# Side-chain choices for a minibinder against a Replication initiator A domain

How can a small helical protein grip a surface that mixes charged side chains with an exposed, glycine-containing loop? The target, a Replication initiator A N-terminal domain-containing protein from Bacillota, poses this problem: polar groups that give up water need new partners, while nonpolar patches need a close fit.

Target sequence: MQNNIFIPYKADTAVPPYLPFPRFLIPLALSNDAKVLYTLLFDRAGISKENGFIETDGTVRLYFTVQEAKEKLHRSRQVTTRAFQELERSGLIVRRKQGLGRPAVITLRIPAGKED

Starting minibinder, 87 residues: SKEELEKEYLAQLKEMFKKVKKVKSLEELKELADKNADVMIKYAKVAGMSPNYAIEVLVDQFLDEEEGELADNLIKFMRKKIKKILQ

Predicted starting complex, target first:
Amino acid sequence: MQNNIFIPYKADTAVPPYLPFPRFLIPLALSNDAKVLYTLLFDRAGISKENGFIETDGTVRLYFTVQEAKEKLHRSRQVTTRAFQELERSGLIVRRKQGLGRPAVITLRIPAGKED
Amino acid sequence: SKEELEKEYLAQLKEMFKKVKKVKSLEELKELADKNADVMIKYAKVAGMSPNYAIEVLVDQFLDEEEGELADNLIKFMRKKIKKILQ
Repeated sequence: MQNNIFIPYKADTAVPPYLPFPRFLIPLALSNDAKVLYTLLFDRAGISKENGFIETDGTVRLYFTVQEAKEKLHRSRQVTTRAFQELERSGLIVRRKQGLGRPAVITLRIPAGKED
Repeated sequence: SKEELEKEYLAQLKEMFKKVKKVKSLEELKELADKNADVMIKYAKVAGMSPNYAIEVLVDQFLDEEEGELADNLIKFMRKKIKKILQ
């Protein structure tokens, strides 16, 4: 990407690959790093669901280290760690510990639907 | 047992992280990573993780936010040594 030539987007240009950024994130009082991090986790949750990482209650279980997130965001470990903390404080993710030496399980939360 | 080996390898890695926090140079850090790469591989195997994933999990648990450069360099050195061992 950094070494690519950029050209105008025309009507016949194929749509480039993209991440599924949920629109509900836009008005939230979160950093852009946290919003992009949530999007990366949401994208991972689709893969986890297809691979059967699903709790008995239907909640999708996913795994994502700070290191992987740092690499994909292209941000420092400090910025990345704080982005995770923002998502936890806002209630958009839960990170459940599985004991020393075991990866944390991450679950995503989404806005509750408005019922009639 | 598998559980006893897991606990033993994790205890050794916990000792490695204590020493990591006290290193005075990148050369010292690399030596520590090289010395412990084999036990990291063994731990990962009994814990059901890839070695690279195991490193990331343990760094998240044993090093804090203020130790970010230390974490980055340890992971770099450990990944390089593990790749060499598994070649």

All structures here are computed, so every effect on binding is a prediction and not a measurement. Each candidate is compared with the parent sequence, the best design up to that point. Replacements are always in the binder.

## 1. E6P/F62Q

Binder E6, in helix 1, forms a salt bridge with target R102, and F62, in helix 3, rests against target L100. Predicted binding is essentially unchanged, so the parent sequence stays. P6 has no stable target contact and Q62 only grazes L100. Binder L5 now meets R102, which may offset these losses.

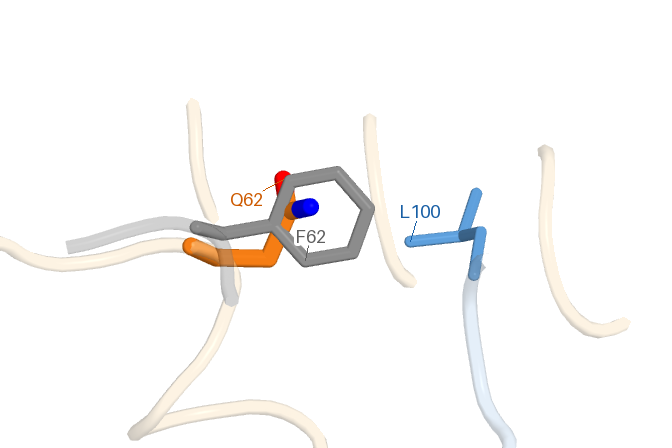
F62Q beside target L100, with the old side chain gray, the new one orange and target residues blue. In every panel, a dashed line is a polar contact in that particular model; the description keeps to bonds found in a majority of the models.

## 2. Q61Y/E65Y

Q61, in helix 3, hydrogen-bonds to the target backbone at G99, G101 and R102. Loop residue E65 lies against target Q78, T81 and R82, pairing with the arginine's charge. The result is a predicted loss. Y61 touches target L100 but makes no backbone bonds, while Y65 trades the salt bridge for a hydrogen bond. Bulky rings may fit poorly here, though either replacement could be responsible.

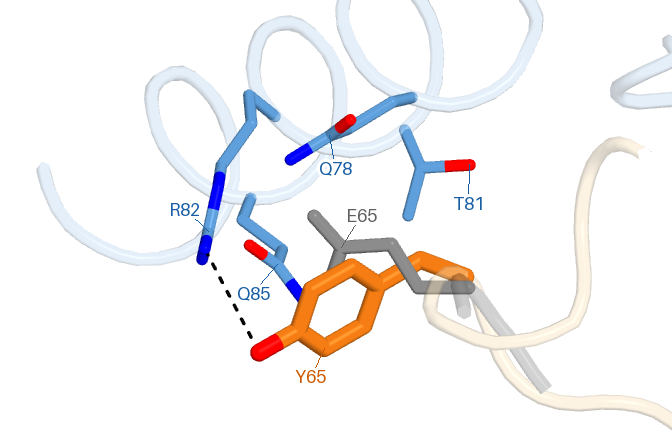
E65Y with target Q78, T81, R82 and Q85.

## 3. D60L/D72E

D60, in helix 3, hydrogen-bonds to the backbone of target V66 and pairs with target R77. D72, in helix 4, forms salt bridges with target K70 and R77. This candidate is a far poorer predicted binder, and no reliable bound arrangement emerges. Leucine cannot supply aspartate's polar bonds, a plausible cause, although the longer E72 may contribute.

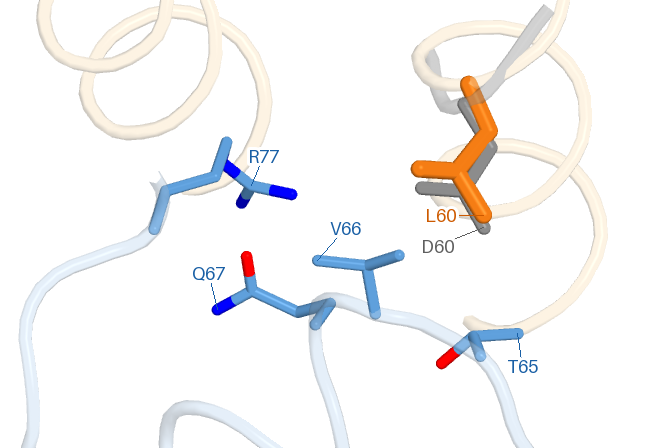
D60L laid onto the parent's pose, with target T65, V66, Q67 and R77.

## 4. E56L/D72N

E56, in helix 3, hydrogen-bonds to target T65 and lies against Q67, while D72 pairs with target K70 and R77. Predicted binding is greatly reduced. L56 keeps the packing without the hydrogen bond, and N72 hydrogen-bonds to Q67 and K70 in place of the salt bridges. Losing one or both carboxylates probably explains the decline.

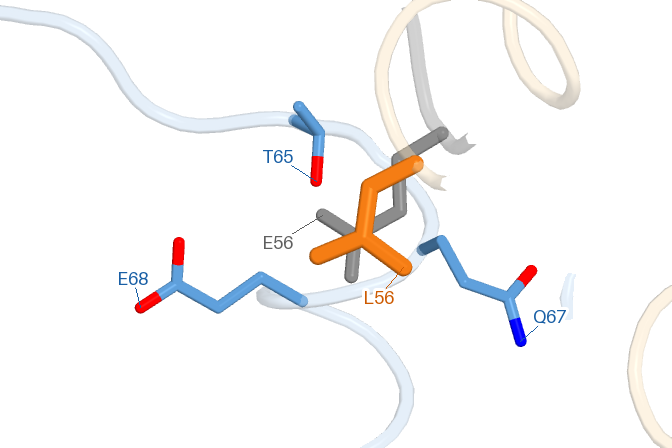
E56L with target T65, Q67 and E68.

## 5. D72F

Here D72, the partner of target K70 and R77, changes alone. Predicted binding is reduced. F72 finds no lasting contact, and R77 turns to the binder backbone at V59, L63 and D64. Those hydrogen bonds apparently cannot make up for an acid facing this basic patch.

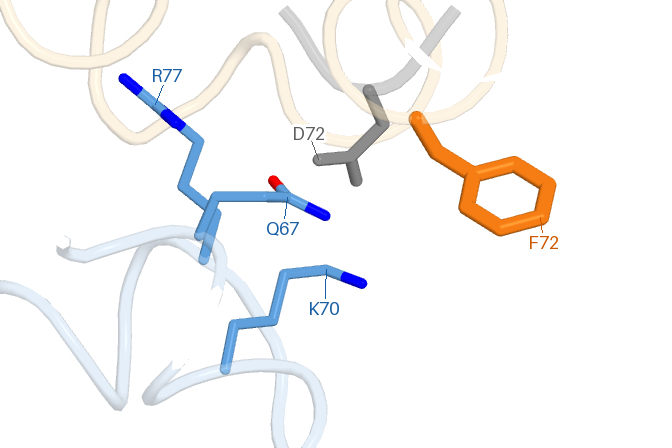
D72F with target Q67, K70 and R77.

## 6. D60Y/I75D

D60 engages target V66 and R77, and I75, in helix 4, sits against target Q67. A large predicted loss follows. The binder cannot be placed with confidence, so its new contacts are unknown. Tyrosine may crowd the target backbone, and aspartate may be costly to bury where isoleucine sat.

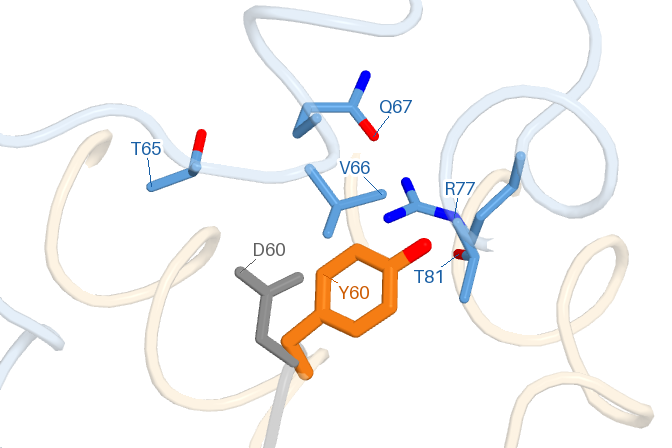
D60Y laid onto the parent's pose, with target T65, V66, Q67, R77 and T81.

## 7. E65D/R79K

E65 forms a salt bridge with target R82, as R79 in helix 4 does with target E71. Predicted binding holds about level, and the parent sequence is retained. The shorter D65 reaches only target T81, and K79 just brushes target Q67. Both bridges seem dispensable, perhaps because exposed charges are about as well satisfied by water.

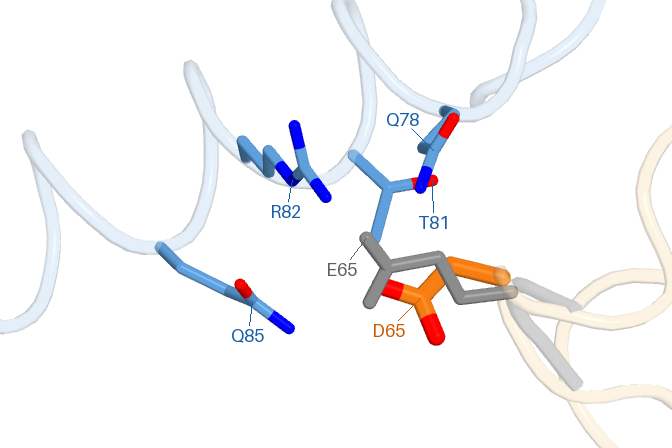
E65D with target Q78, T81, R82 and Q85.

## 8. Y43F/A44G

In helix 2, Y43 hydrogen-bonds to the backbone of target G101, while A44 has no regular target contact. The pair brings a predicted gain and is carried forward. F43 packs against G101, G44 stays off the target, and binder A47 loses its backbone bond to target R102. A nonpolar ring may suit the glycine's exposed surface, but G44 could also matter by adjusting the helix.

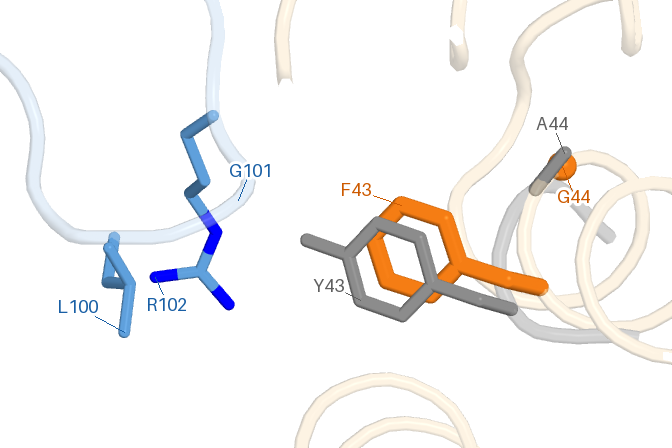
Y43F/A44G with target L100, G101 and R102.

## 9. I55L/R79W

I55, in helix 3, makes no consistent target contact, and R79 pairs with target E71. This candidate is a better predicted binder and becomes the parent sequence. W79 lies against target Q67, while L55 remains outside the interface. Tryptophan's broad face may be worth more than the salt bridge, though an internal effect of L55 cannot be excluded.

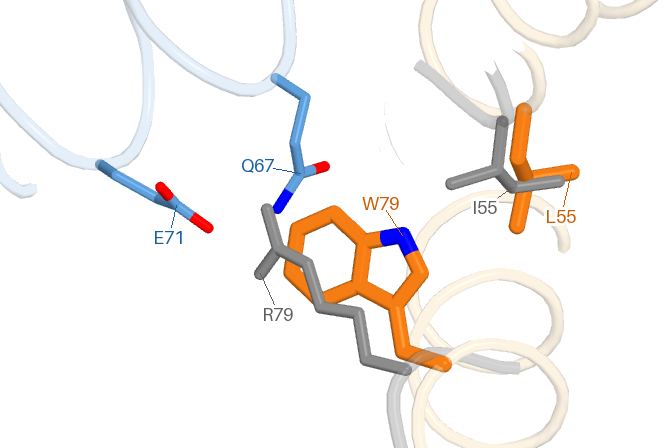
I55L/R79W with target Q67 and E71.

## 10. E56H/D60L

E56 hydrogen-bonds to target T65, and D60 to the backbone of target V66. Predicted binding is sharply reduced, with no dependable pose. Every candidate lacking D60 has behaved this way, suggesting that its small carboxylate helps seat helix 3, although each also carries a second replacement.

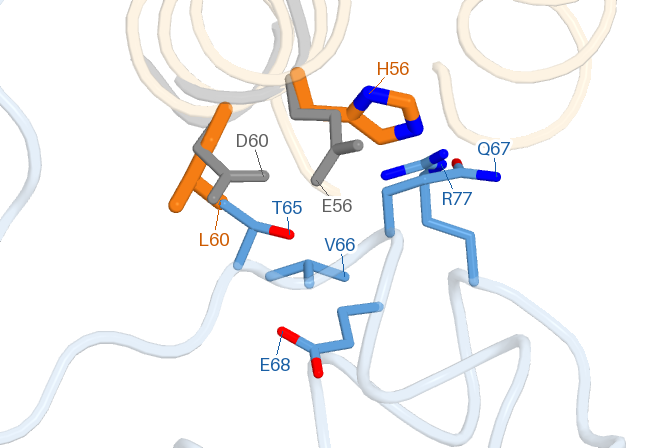
E56H/D60L laid onto the parent's pose, with target T65, V66, Q67, E68 and R77.

## 11. Y53F/Q61H

Y53, in helix 3, covers target T65 and P103, while Q61 bonds to the backbone of the target's glycine-containing loop. The predicted loss is large. F53 keeps its contacts and adds target Y63, but H61 retains only packing against target L100, and the binder shifts position. As with tyrosine, a rigid ring at 61 may fit badly, though Y53F could share the blame.

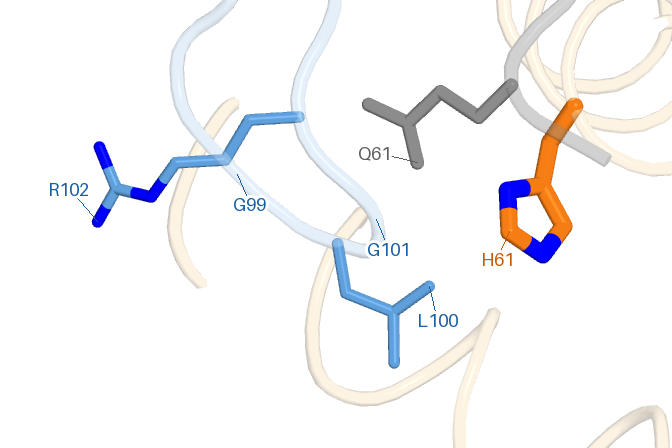
Q61H with target G99, L100, G101 and R102.

## 12. G68A

G68, in helix 4, scarcely reaches target R77. Predicted binding is improved, and A68 joins the parent sequence. Its methyl group presses against R77, while binder E6 loses its bridge to target R102. This isolated replacement probably fills a small gap, and alanine also favors a helix more than glycine does.

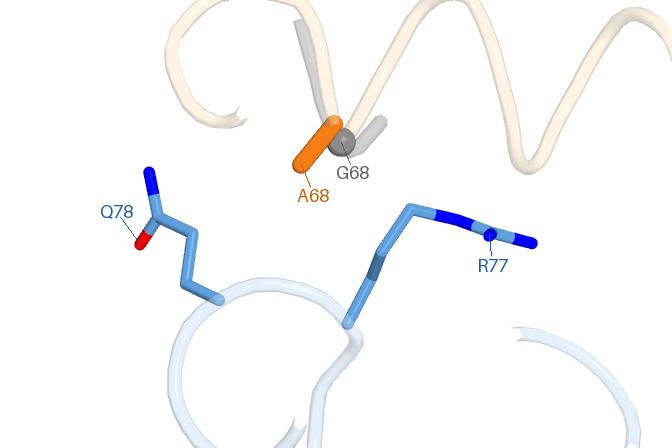
G68A with target R77 and Q78.

## 13. F62L/E65D

F62 touches target L100, and E65 contacts target T81 and R82. There is no clear predicted gain or loss, so neither replacement is kept. L62 still covers L100, and D65 exchanges the R82 bridge for a hydrogen bond to target Q85. Both positions again appear tolerant.

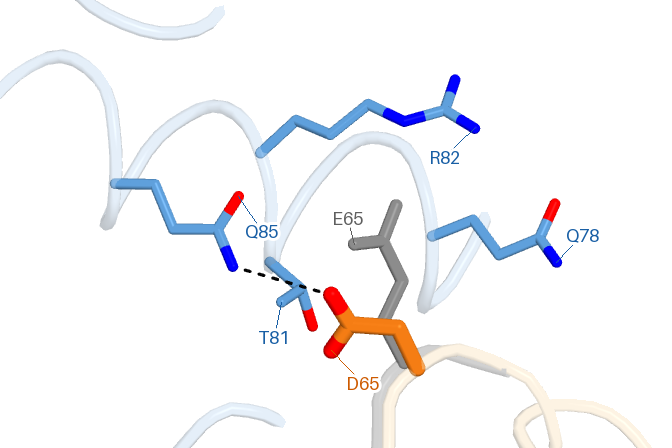
E65D with target Q78, T81, R82 and Q85.

## 14. Q61L

Q61, bonded to the backbone of target G99, G101 and R102, now changes alone. Predicted binding is about the same, and the parent sequence stands. Binder L61 and L58 both settle against G101. Packing can apparently substitute for those hydrogen bonds, so the earlier losses with tyrosine and histidine more likely reflect ring shape or the accompanying replacements.

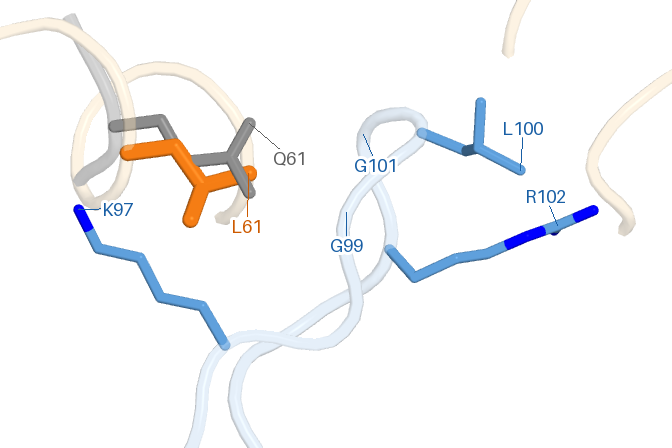
Q61L with target K97, G99, L100, G101 and R102.

## 15. L58I/I75V

L58, in helix 3, lightly touches target G101, and I75 rests on target Q67. The candidate is a much poorer predicted binder. Both new residues keep those contacts, which therefore explain little. Elsewhere, binder V57 loses target R102 and binder W79 loses Q67, hinting that small changes in shape disturb neighboring packing.

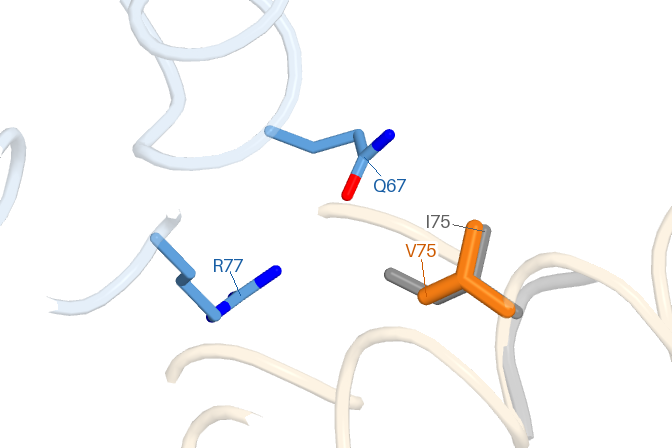
I75V with target Q67 and R77.

## 16. E56K/I75V

E56 hydrogen-bonds to target T65 and, like I75, touches target Q67. Predicted binding is reduced by a wide margin. K56 gains a salt bridge with target E71 but loses the T65 bond, and V75 still meets Q67. Binder E65 and D72 lose their bridges to target R82 and R77, respectively. Charge reversal may unsettle this network, but I75V appears in the previous loss too and could be responsible.

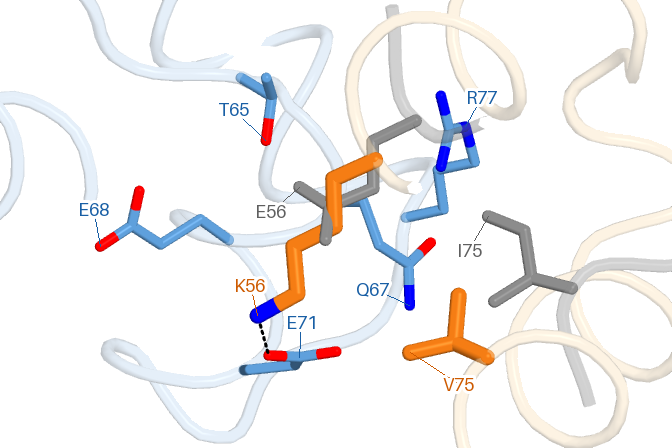
E56K/I75V with target T65, Q67, E68, E71 and R77.

## What the predictions favor

The best design is candidate 12, which carries Y43F/A44G/I55L/G68A/R79W and is a far better predicted binder than the start.

Final sequence: SKEELEKEYLAQLKEMFKKVKKVKSLEELKELADKNADVMIKFGKVAGMSPNYALEVLVDQFLDEEEAELADNLIKFMWKKIKKILQ

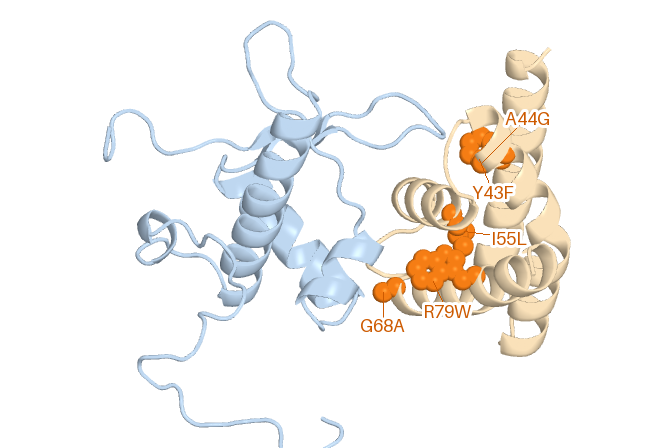
The final complex, with the target pale blue, the binder pale orange and side chains that differ from the start as orange spheres.

The predictions favor an acidic center on the binder: E56 bonding to target T65, D60 to the backbone of target V66, and D72 pairing with target K70 and R77. Of these, only D72 is tested alone.

Around that center, they favor close packing. Binder F43, Y53 and V57 cover the target loop from G101 to P103, small A68 and A71 sit against target R77, and the larger hydrophobic I75 and W79 meet target Q67. The predicted gain from A68 is isolated, whereas F43 and W79 each arrive with a companion replacement.

Binder position 61 accepts glutamine or leucine, 62 appears permissive, and 65 takes either acid. The predictions argue against removing the central acids and, less certainly, against placing a ring at 61 or shortening I75.